Client: What are we starting from, and how does it sit?

Consultant: A nanobody against the catalytic subunit of molybdopterin synthase from Gammaproteobacteria.

Target: MSNKTPTENIKISIQKSDFSIEKENNFLSNQAPETGAVVTFTGRVREFSEQPDVTGLFLEHYPGMTEKSLKRIIEQAQQRWDIQRISVIHRIGSLAVEDQIVFVGVSSAHREAAFEAARYIMDYLKTEAPFWKKEITRSGEHWVEAREKDQTARARWSAPD

Starting binder: QVQLVETGGGLVQAGGSLRLSCAASGNTFGIAAMGWYRQAPGKQRELVAAITSKGTTDYADSVQGRFTISRDNAKNAVYLQMNSLTPEDTAVYFCNALQLTPSPDEGAKDYWGQGTQVTVSS

Numbering is sequential along each chain, not by an antibody scheme. Structures and outcomes alike are computed, with nothing measured in a lab. The binder's CDR1, CDR2 and framework surround target Y62 and M65, while its CDR3 covers target W132 and W143 and makes backbone hydrogen bonds to K134, E141 and W143.

Client: The first trial is A33M, S53D and D105E. Binder A33 rests on target Y62 and W132, S53 grazes K149, and D105's backbone bonds to E141. What happens?

Consultant: The set is predicted to be very damaging, and the model finds no reliable placement. Methionine may crowd the two aromatic rings, though any of the swaps could contribute.

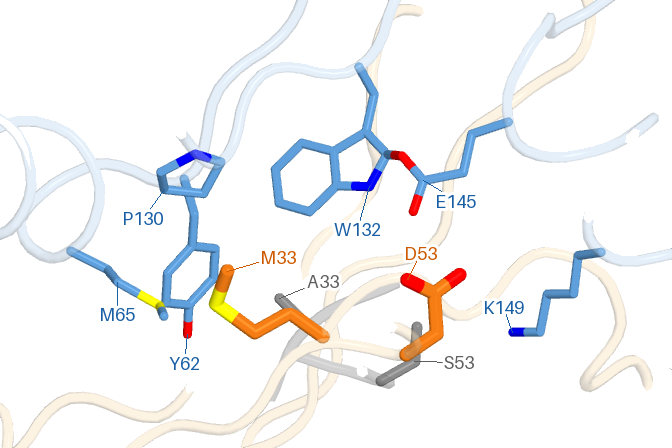
A33M and S53D near target Y62, W132 and K149, with old side chains gray, new ones orange and target residues blue. In every panel, a dashed line is a polar contact in that particular model; the discussion ignores those that don't recur across predictions.

Client: And A33M with T101Q, where binder T101 has a backbone bond to target W143?

Consultant: Far less likely to bind, by the model, again without a dependable pose. The shared swap, A33M, is the natural suspect.

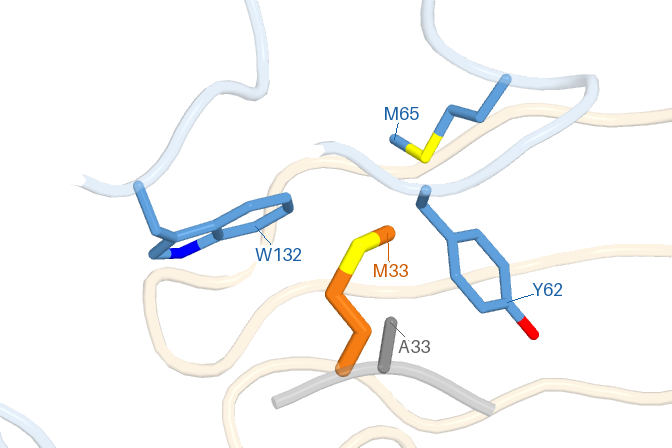
A33M beside target Y62, M65 and W132.

Client: What about L98F with T101I? Binder L98, in CDR3, lies against target E60, Y62 and W132.

Consultant: The pair is predicted to be helpful and becomes the running best. The pose shifts, F98 adds target H61 and P63, and I101 keeps the backbone bond. A broader ring plausibly fills this aromatic patch better, though the swaps share the credit.

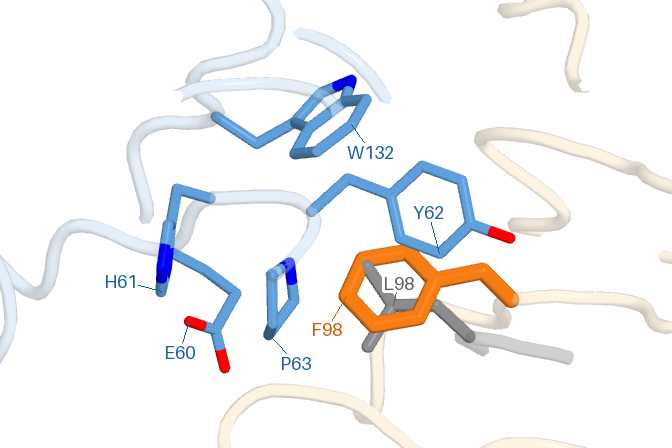
L98F among target E60, H61, Y62, P63 and W132.

Client: Next is F98L, at that same patch, with S103G. Binder S103's backbone bonds to target K134.

Consultant: That is predicted to be very harmful. L98 gives up target H61 and P63, and the pose moves. G103 bonds to both K134 and E141, but glycine may loosen the loop.

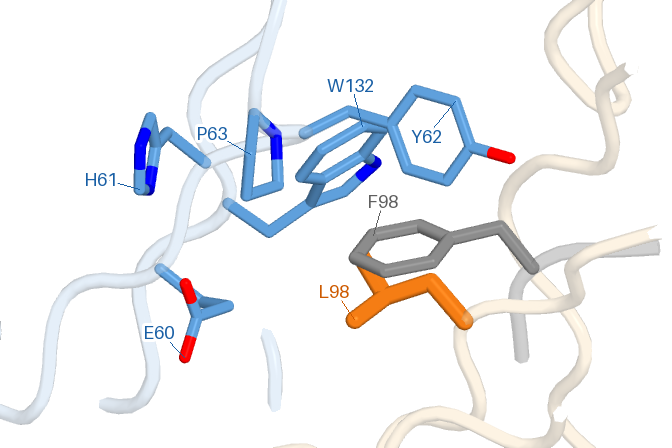
F98L beside target H61, Y62, P63 and W132.

Client: How do S53E and A108E fare? Binder S53 brushes target W132, and A108 sits against E60.

Consultant: The model makes binding much less likely. E53 gains a hydrogen bond to target W132, but E108 leaves E60, perhaps through repulsion between the acids, and binder E106 loses its bond to K134.

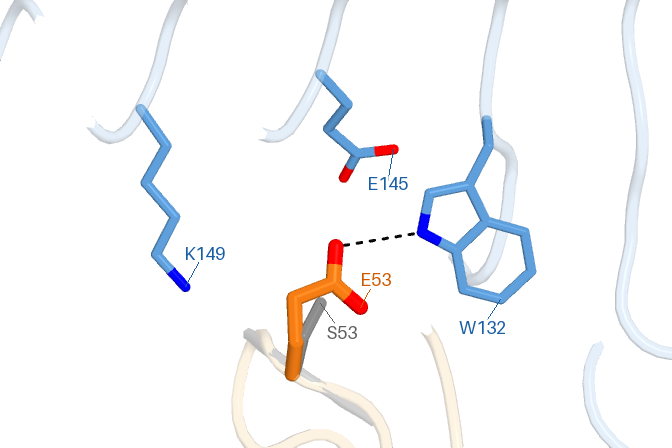
S53E near target W132, E145 and K149.

Client: Then T56I, D58E and D110H? In CDR2, T56 touches target M65 and bonds to E128's backbone, while D58 contacts M65 and K68. Binder D110 has no lasting contact.

Consultant: These are predicted to be advantageous, and all enter the running best. In a shifted pose, I56 lies on target E128 and H110 on Y62. E58 bonds to S69 and forms a salt bridge with R72, as D58 does in the starting design. Its extra length may help it reach that helix.

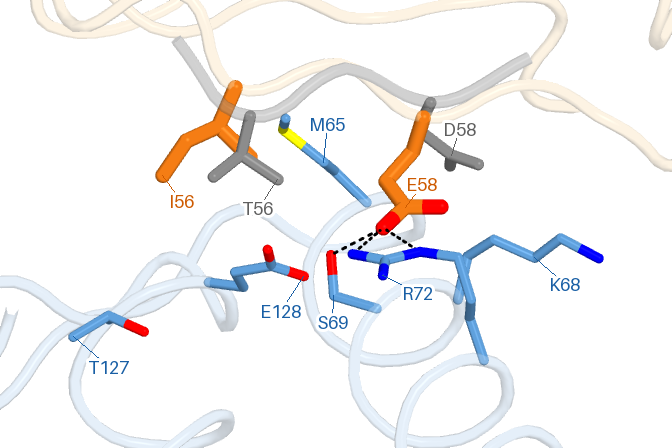
D58E and T56I by target M65, S69, R72 and E128.

Client: Consider G35Q, E58G and L100F. Besides E58's helix contacts, binder G35's backbone bonds to target Y62, and L100 covers W132 and W143.

Consultant: The trio is predicted to be severely damaging, with no convincing pose. Glycine cannot make the salt bridge, and the larger residues may not fit.

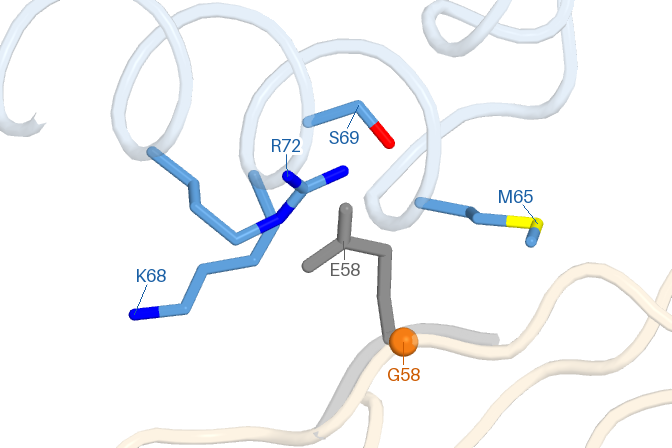
E58G, laid onto the earlier design's pose, with target M65, K68, S69 and R72.

Client: What of A33D and A108T? Those binder alanines touch target Y62 and W132, and E60, respectively.

Consultant: Much less likely to bind, by the model, which cannot place it with confidence. Burying a charge against two aromatic rings is probably costly.

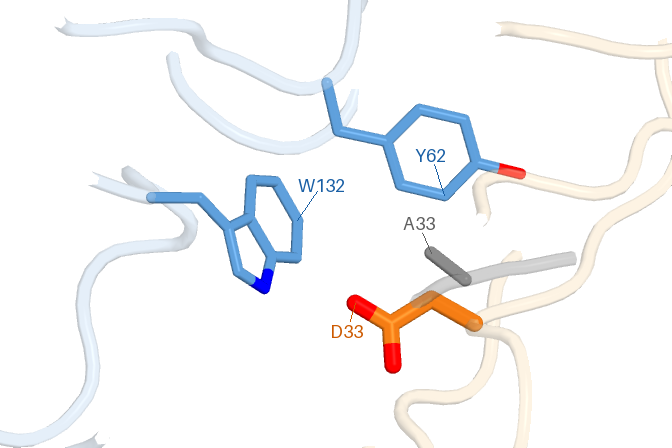
A33D beside target Y62 and W132.

Client: And P104S with A108P? Binder P104 only skims target K134 and E141, and A108 still meets E60.

Consultant: They are predicted to be harmful. P108 keeps target E60 and adds W143, but binder K54 loses a salt bridge to E145, and F98 leaves H61. Relocating a proline may reshape CDR3.

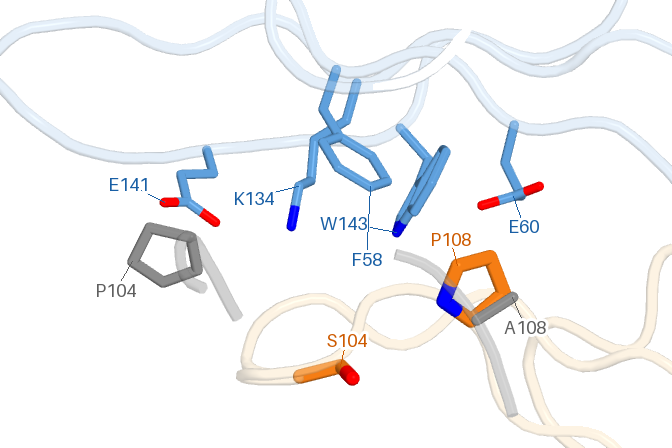
A108P and P104S near target E60, K134, E141 and W143.

Client: Now T57A and S103R. Binder T57 hardly reaches target M65, and S103 has its backbone bond to K134.

Consultant: This pair is predicted to be helpful and joins the running best. A57 makes no steady contact, and R103 keeps the same bond. Arginine might offset nearby acids, but the contacts don't explain the gain.

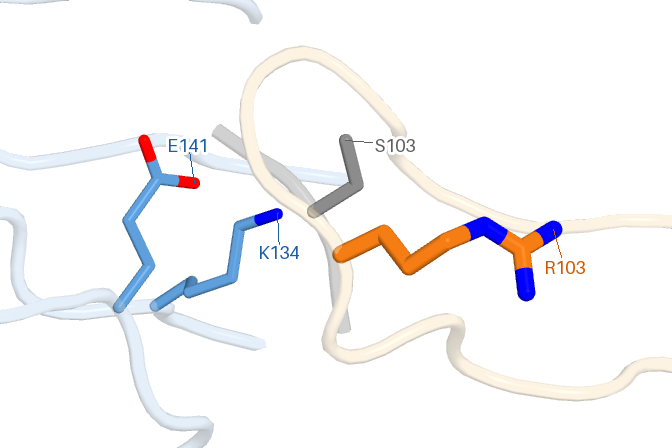
S103R beside target K134 and E141.

Client: What about G30L and I56Y? Binder G30, in CDR1, has no regular contact, and I56 lies on target E128.

Consultant: More likely to bind, by the model, so both carry forward. Y56 stays on target E128, while L30 reaches W143, E145 and A146. That added packing is the likeliest reason.

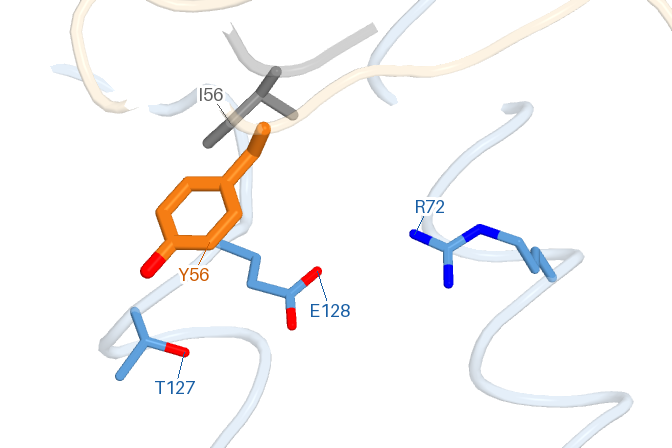
I56Y near target R72, T127 and E128.

Client: Next, E58Y and L100R. Binder E58 holds target S69 and R72, and L100 touches W132, W143 and E145.

Consultant: The swaps are predicted to be strongly damaging. R100 gains a salt bridge to target E145, and Y58 bonds to E128's backbone. However, the R72 bridge goes, and binder L30 loses E145 and A146, which probably outweighs those gains.

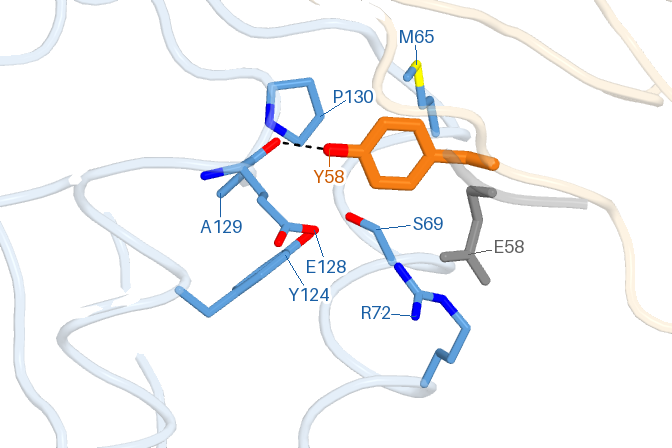
E58Y among target M65, S69, R72, E128 and P130.

Client: How about G35M, I51V and N96Y? Binder G35 and I51 just graze target Y62 and M65, respectively, and N96 hydrogen-bonds to Y62.

Consultant: They are predicted to be very harmful, leaving no trustworthy pose. Two bulky additions may take the space that target Y62 needs.

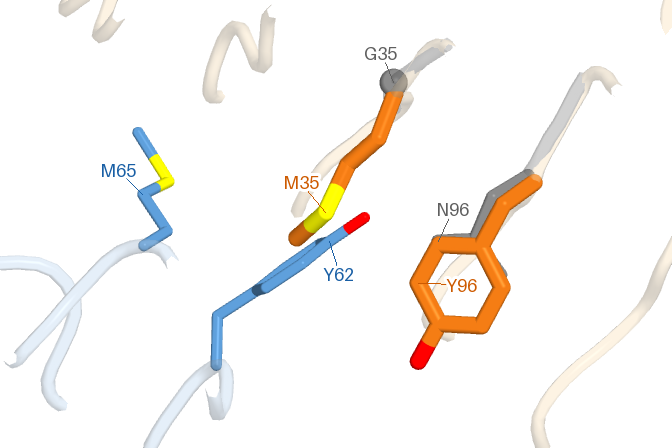
G35M and N96Y, laid onto the earlier design's pose, with target Y62 and M65.

Client: And A32D, G35Y and S53G? Binder A32 rests on target W132, G35 borders Y62, and S53 now bonds to E145.

Consultant: Binding becomes far less likely, by the model. D32 bonds to target Y62 and W132, and Y35 to P63's backbone, but G53 loses its contact and binder L30 leaves its patch. The new contacts seem to displace useful ones.

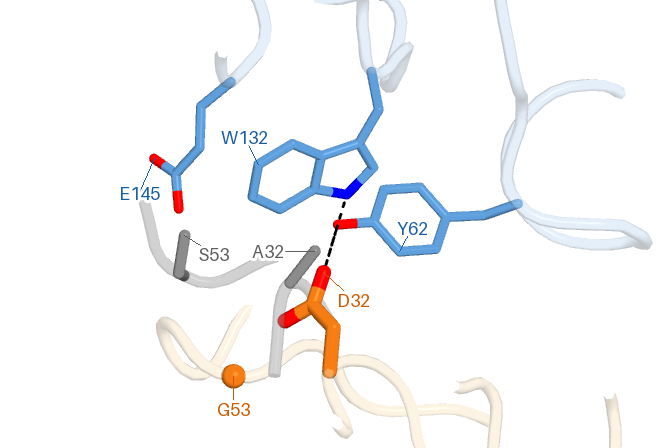
A32D and S53G near target Y62, W132 and E145.

Client: What do G35D and Y56N do? The old binder residues skim target Y62 and lie on E128, respectively.

Consultant: They are predicted to be highly damaging. D35 bonds to target Y62 and N56 to E128's backbone, yet binder Y37 and A50 stop packing on Y62, and L47 leaves M65. Polar bonds apparently cannot replace that packing.

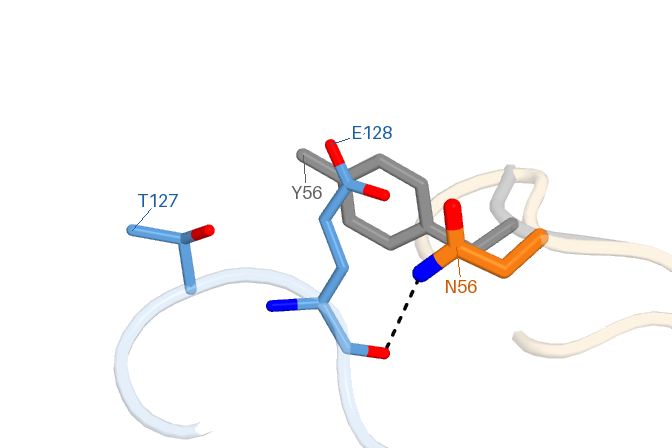
Y56N beside target T127 and E128.

Client: Then R103D and E106W? Both old binder residues bond to target K134 through their backbones.

Consultant: Less likely to bind, by the model. D103 keeps its bond, but W106 scarcely meets target K134, and binder D105 loses E141. This stretch of CDR3 probably pairs less well with the target's strands.

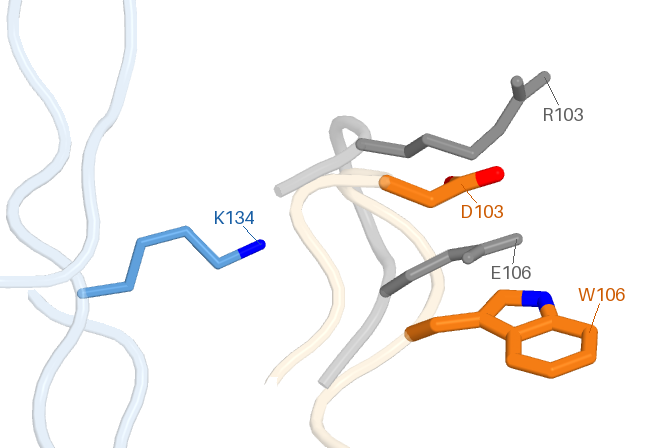
R103D and E106W beside target K134.

Client: And S53Y with I101Q? Binder S53 bonds to target E145, and I101's backbone to W143.

Consultant: These are predicted to be tolerated, with about no change, so the running best stays. Y53 merely brushes target K149, and Q101 keeps the backbone bond, which needs no particular side chain. That strengthens the suspicion of A33M in the second trial.

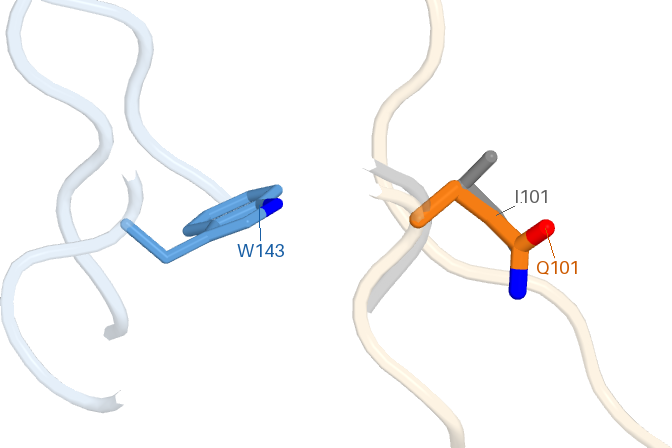
I101Q beside target W143.

Client: Which design is best overall?

Consultant: The one with G30L, T56Y, T57A, D58E, L98F, T101I, S103R and D110H, which the model rates far more likely to bind than the start.

Final binder: QVQLVETGGGLVQAGGSLRLSCAASGNTFLIAAMGWYRQAPGKQRELVAAITSKGYAEYADSVQGRFTISRDNAKNAVYLQMNSLTPEDTAVYFCNAFQLIPRPDEGAKHYWGQGTQVTVSS

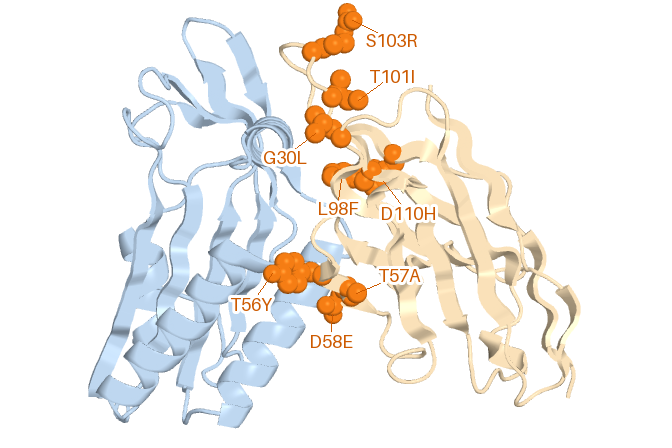
The final complex, with the target pale blue, the binder pale orange and side chains that differ from the start as orange spheres.

Client: So what does this target want?

Consultant: Every trial combines swaps, so single positions are inferences. The predictions favor enclosing target Y62, M65 and W132 with small binder residues at 32, 33 and 35, an aromatic at 98, N96 as a hydrogen-bond partner, and the framework's Y37 and L47. They favor leucines at binder 30 and 100 against target W143, tyrosine at 56 against E128, and acids at 58 and 61 facing R72 and K68. CDR3 should keep its backbone bonds to target K134, E141 and W143, with some freedom at binder 53 and 101. They disfavor bulk or charge at binder 32, 33 and 35, an acid facing target E60, and trading established packing or the R72 salt bridge for new polar contacts.